A nanobody against an RNA 2',3'-cyclic phosphodiesterase

The binder covers a patch of strands and loops on an RNA 2',3'-cyclic phosphodiesterase from Oscillospiraceae, where aromatic and aliphatic side chains lie among arginines and acidic residues. All structures here are computed, and the effects on binding are estimates that no experiment has tested.

Target sequence: MRLFVALQLPNPVRASLLAAICRMKELGRGNFTRPENLHVTLIFIGETENEEAARQALSLVQGEAFPLSISGLGTFGDLYWAGVEPSPALLNLQRQVAQSFQAAGFQLEHRPYRPHLTLCRQFRPYGVFQADRIAVHPPTCFIERISLMESLRQDGRLRYREVAGQHLT

Starting nanobody: QVQLVESGGGLVQAGGSLRLSCAASGISLSELNLAWYRQDPGKQRALVARIRSSGSINYDDSVKGRFTISRDNAKNTVHLQMNSLKPEDTAVYYCNAELKEFGLEYWGQGTQVTVSS

The predicted pose of the binder on its target:
Amino acid sequence: MRLFVALQLPNPVRASLLAAICRMKELGRGNFTRPENLHVTLIFIGETENEEAARQALSLVQGEAFPLSISGLGTFGDLYWAGVEPSPALLNLQRQVAQSFQAAGFQLEHRPYRPHLTLCRQFRPYGVFQADRIAVHPPTCFIERISLMESLRQDGRLRYREVAGQHLT
Amino acid sequence: QVQLVESGGGLVQAGGSLRLSCAASGISLSELNLAWYRQDPGKQRALVARIRSSGSINYDDSVKGRFTISRDNAKNTVHLQMNSLKPEDTAVYYCNAELKEFGLEYWGQGTQVTVSS
Repeated sequence: MRLFVALQLPNPVRASLLAAICRMKELGRGNFTRPENLHVTLIFIGETENEEAARQALSLVQGEAFPLSISGLGTFGDLYWAGVEPSPALLNLQRQVAQSFQAAGFQLEHRPYRPHLTLCRQFRPYGVFQADRIAVHPPTCFIERISLMESLRQDGRLRYREVAGQHLT
Repeated sequence: QVQLVESGGGLVQAGGSLRLSCAASGISLSELNLAWYRQDPGKQRALVARIRSSGSINYDDSVKGRFTISRDNAKNTVHLQMNSLKPEDTAVYYCNAELKEFGLEYWGQGTQVTVSS
């Protein structure tokens, strides 16, 4: 099964980000993230058969609840993402999650963490496109939970399913 | 538009060499993990070699000592030097570039390598 650990988003944030997605759909084609799939990844685990070790590693995280700020539209190639503020609390949580899963034997990437929220893959603008003209400023939200997520393909459609959750204090 | 374009495949006799190249446009390869995969008819793609953005390299056991993966960030390319080729190396070879943290993955169209005995 393909696993990752993520922050899920409340409906007011999803609605604001959907407005940005709808604006982009008017300006180009691409593989736009469905509102229910909007998330901020903490770690990517990838293909594994060790679901129970992942559940246990998640349960050992003792992170602090914190405010999450999202703003702006960034790009890398043809991928477009909403910017996520790399607050000390977010970076500390991500480090704790990574350390817990590494201790459980999962092989993780060693790159610096760059928090982001994918809005579109393979974006092809119809004409001249200026990313800084897309308003991305959802309400600040309070993160009290992290999720172990499974990535699935059902009828050719990408679906994310929560396998387990861990509360933050 | 992001594209990966492979070149350098073809027909070669056993014991010969080929150099596969993959050129990227629309994205810089410097931050990406790069790989070569092979596909046999009716099978899933299998990893042949990977070079991470860190410079860390992994090879499938069947090609260790014969194949060398390399990257050229200035030319935005990745290469596979294939030496001491065997008929078993016959396959379609695919260039792969990924950045898993962003959910990015790109594939080339593939290049045929045929090794005759």

Numbering runs sequentially along each chain, without an antibody numbering scheme. Each variant is compared with the parent, the best design so far. Mutations are always in the binder, whose binding loops are CDR1, CDR2 and CDR3.

1. Problem: After G26D, how well does this binder bind? Solution: It is predicted to bind about as well as before. G26, in CDR1, only grazes the target's G77, and aspartate does the same. The added charge finds no partner, and the parent stays.

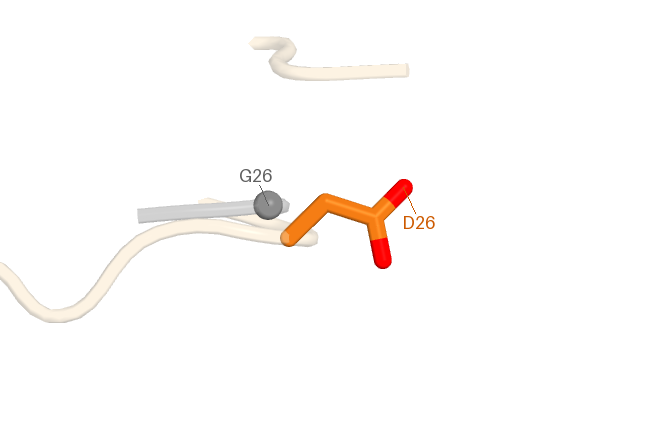
G26D, with the old side chain gray and the new one orange; target residues, blue in these close-ups, are too distant to appear here. Here and below, any dashes link polar atoms that lie close in one sampled model; the text goes by what most predictions agree on, which may be fewer bonds.

2. Problem: What happens to binding in the L32K variant? Solution: It is expected to go down. L32, in CDR1, rests against the target's F76, whereas the lysine variant cannot be placed reliably. A charged group probably suits this nonpolar contact poorly, so leucine stays.

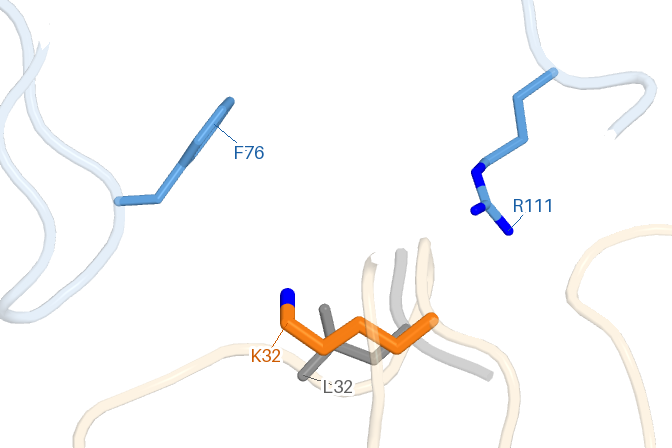
L32K beside the target's F76 and R111.

3. Problem: Weaker or stronger: the binder with I27P? Solution: Weaker, by prediction. I27, also in CDR1, lies against the target's F76 and G77. With proline, no dependable arrangement emerges. Its ring restricts the backbone and may distort the loop while giving up isoleucine's nonpolar reach. The mutation is dropped.

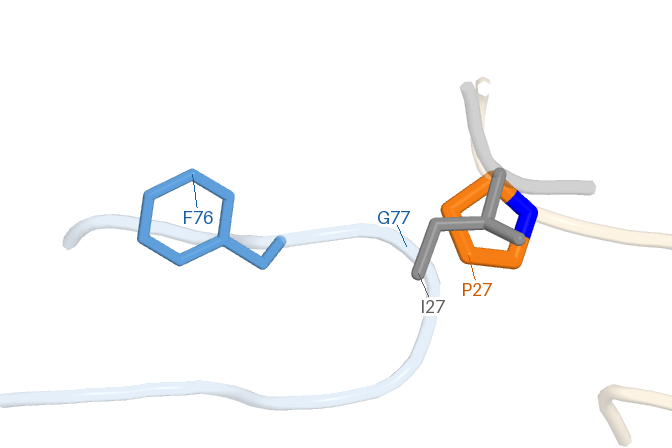
I27P beside the target's F76 and G77.

4. Problem: After F102I, how well does this binder bind? Solution: Probably less well than before, the model predicts. F102, in CDR3, nestles among the target's L79, W81, R114 and H116. Isoleucine keeps only H116, though it adds a backbone hydrogen bond to the target's R121, and the binder's Q1 bonds to the target's R124. The binder's E31 loses its backbone bond to the target's R111, and L99 leaves the target's F76. A broad aromatic ring seems to fill this site better, and F102 stays.

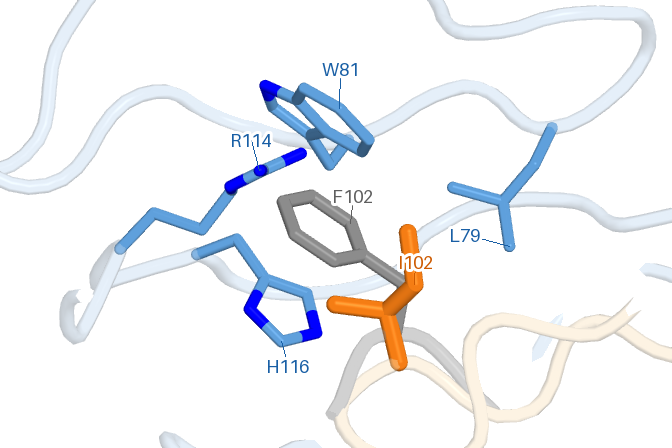
F102I among the target's L79, W81, R114 and H116.

5. Problem: What happens to binding in the S53F variant? Solution: It is predicted to go up. S53, in CDR2, hydrogen-bonds to the target's R111. Phenylalanine instead lies against R111 and the target's E109, and the binder's N33 also loses its bond to R111. Aromatic rings pair well with arginine's flat, charged end, which may outweigh the lost bonds. This variant becomes the parent.

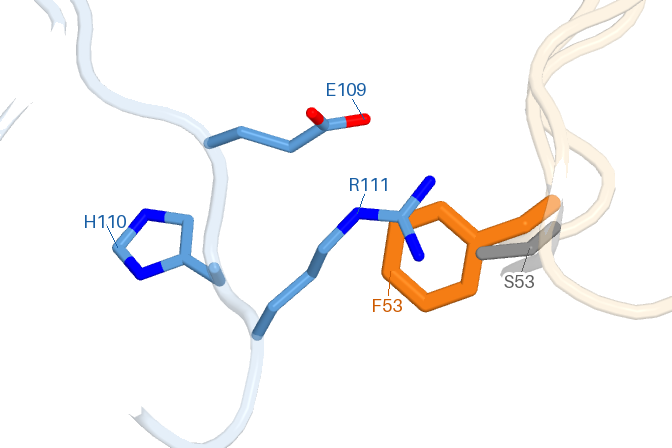
S53F beside the target's E109, H110 and R111.

6. Problem: Weaker or stronger: the binder with Y106K? Solution: Neither, by prediction. Y106, in CDR3, touches and hydrogen-bonds to the target's D78, and lysine substitutes a salt bridge. The binder's E101 gains a backbone bond to the target's H116, while E31 and L104 slip off the target's F76 and L79, respectively. The new charge pair brings no apparent net gain, and tyrosine stays.

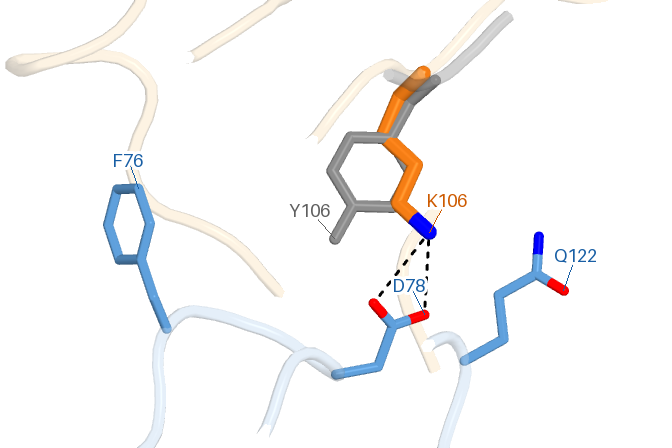
Y106K near the target's F76, D78 and Q122.

7. Problem: After F53V, how well does this binder bind? Solution: It is expected to bind less well than before. Valine still touches the target's R111 but no longer reaches its E109, which forms a salt bridge with the binder's R52 instead. Nonpolar character alone seems insufficient here; the size or flat face of the ring probably matters. F53 stays.

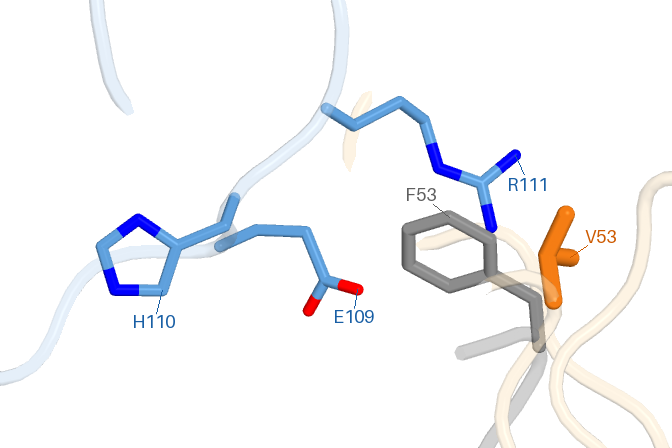
F53V beside the target's E109, H110 and R111.

8. Problem: What happens to binding in the E101Q variant? Solution: It likely goes up, according to the model. E101, in CDR3, sits close to the like charge of the target's E109. Glutamine is similarly shaped but neutral, and can donate hydrogen bonds. It bonds to the backbone of the target's P112 and R114 and rests on Y113. The binder's F102 gains a backbone bond to the target's R121, while F53 leaves the target's E109. Less repulsion and the new bonds plausibly explain the gain, and E101Q joins the parent.

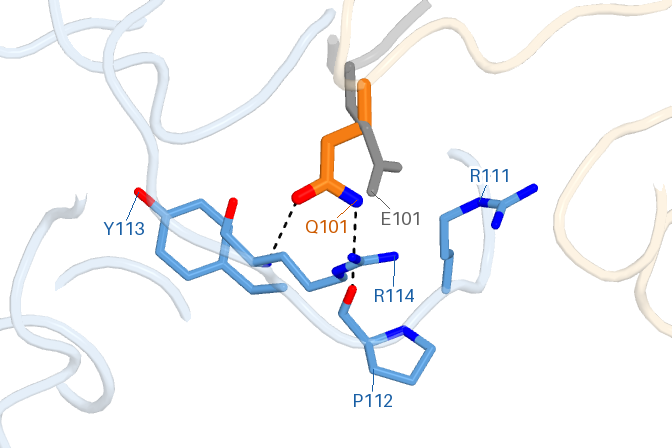
E101Q beside the target's R111, P112, Y113 and R114.

9. Problem: Weaker or stronger: the binder with Y106L? Solution: Neither, the model predicts. Leucine gives up tyrosine's hold on the target's D78 and makes no lasting contact of its own. The binder's F53 picks up the target's P112, and L104 loses the target's L79. Together with Y106K, this suggests that the D78 contact contributes little. The parent is unchanged.

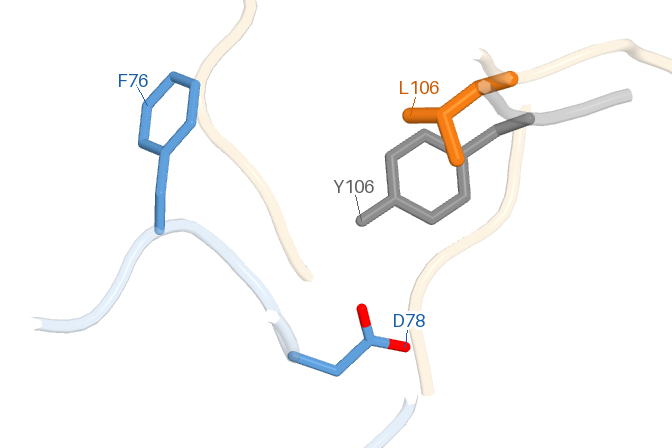
Y106L near the target's F76 and D78.

10. Problem: After L99N, how well does this binder bind? Solution: Probably better than before, by prediction. L99, in CDR3, touches the target's F76 and R111. Asparagine keeps only F76, and the binder's Q101 now settles against R111. The smaller side chain may make room for Q101, though the contacts do not fully explain the gain. L99N is carried forward.

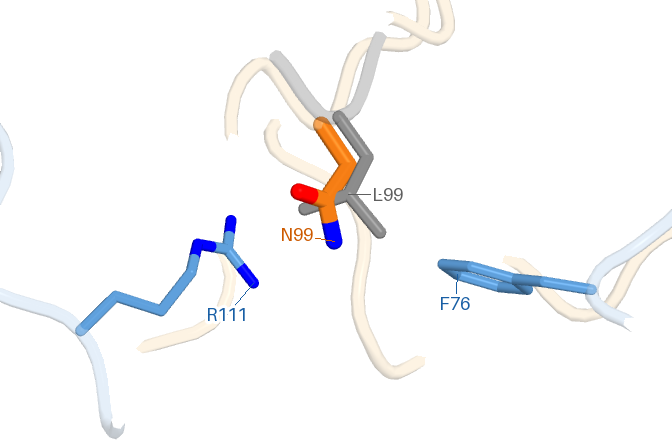
L99N beside the target's F76 and R111.

11. Problem: What happens to binding in the Q101E variant? Solution: It is predicted to go down. Q101 lies along the target's R111, Y113 and R114 and bonds to the backbone of P112 and R114. Glutamate loses these bonds and merely brushes the target's F44, R111 and H116. The reversal supports a preference for the neutral amide, even with arginines nearby, so Q101 stays.

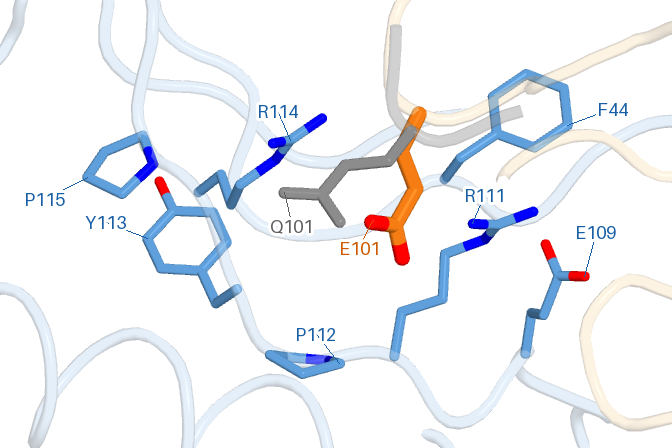
Q101E near the target's F44, E109, R111, P112, Y113, R114 and P115.

12. Problem: Weaker or stronger: the binder with G103S? Solution: Neither is expected. G103, in CDR3, hydrogen-bonds to the target's R121 through its backbone, and serine does likewise. That bond needs no side chain, which probably explains the tolerance. Glycine stays.

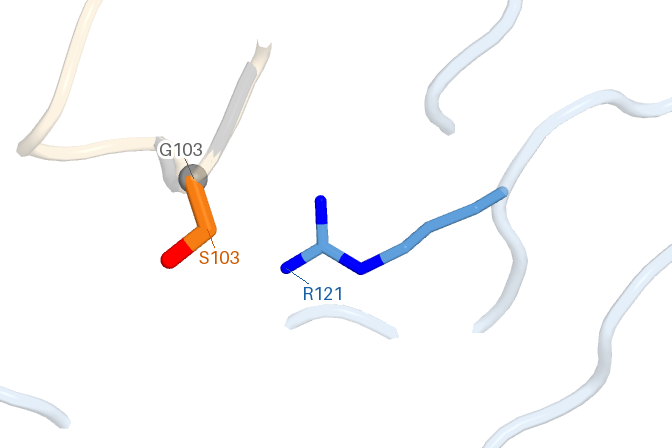
G103S beside the target's R121.

13. Problem: After E31D, how well does this binder bind? Solution: About as well as before, the model predicts. E31, in CDR1, makes a salt bridge with the target's R114 and a backbone bond to its R111. The shorter aspartate keeps both, so either acid appears to serve. The parent retains E31.

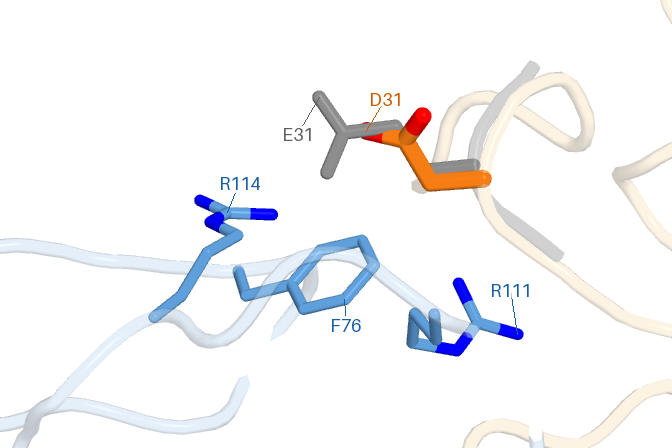
E31D near the target's F76, R111 and R114.

14. Problem: What happens to binding in the S28N variant? Solution: It is expected to stay put. S28, in CDR1, just skims the target's F76, and asparagine has no persistent contact. There seems little to lose at this edge of the interface, and serine stays.

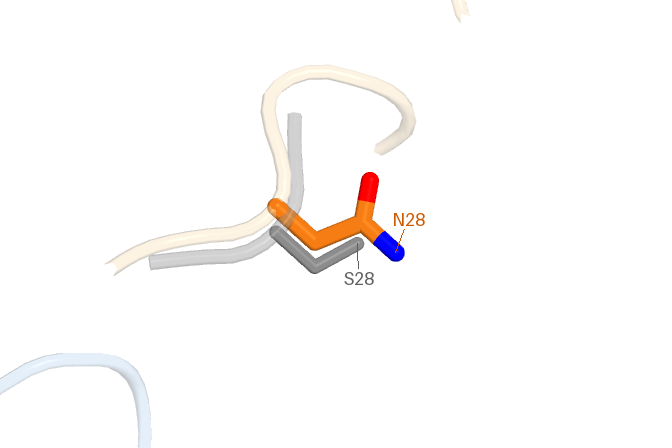
S28N, with no target residue near enough to show.

15. Problem: Weaker or stronger: the binder with L32M? Solution: Neither, by prediction. Methionine rests on the target's F76 as leucine does. Set beside L32K, this suggests that nonpolar character matters more here than exact shape. Leucine stays.

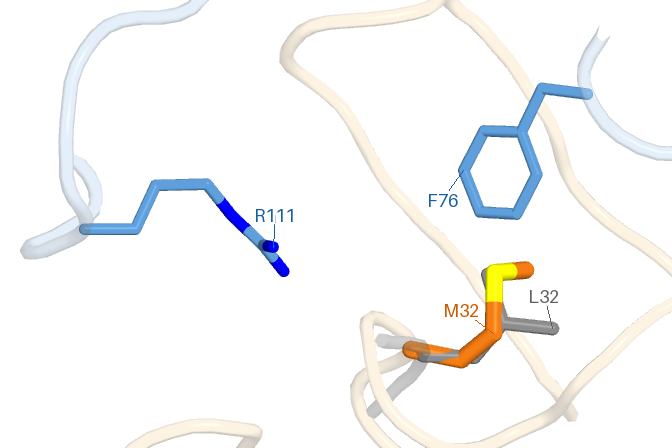
L32M beside the target's F76 and R111.

The best design overall is S53F+L99N+E101Q. It is predicted to bind far better than the starting nanobody, with moderate confidence in the modelled interface.

Final nanobody: QVQLVESGGGLVQAGGSLRLSCAASGISLSELNLAWYRQDPGKQRALVARIRFSGSINYDDSVKGRFTISRDNAKNTVHLQMNSLKPEDTAVYYCNAENKQFGLEYWGQGTQVTVSS

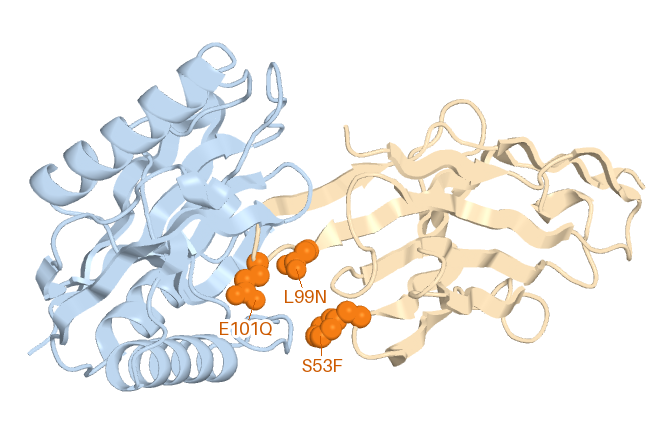
The whole final complex, with the target pale blue, the binder pale orange and the side chains that differ from the start as orange spheres.

What does this target want from a binder? The predictions favor covering its nonpolar patch around F76, L79 and W81. On the binder, that means isoleucine at 27, leucine or methionine at 32, and phenylalanine at 102. Along the target's loop from E109 to R114, they favor an aromatic ring at binder position 53 against R111, glutamine at 101 to bond with the backbone, and asparagine over leucine at 99.

Either acid at binder position 31 pairs with the target's R114, and glycine or serine at 103 preserves the backbone bond to its R121. Binder positions 26, 28 and 106 tolerate the substitutions tried. The predictions argue against proline at 27, lysine at 32, smaller aliphatic replacements for the rings at 53 and 102, and glutamate at 101.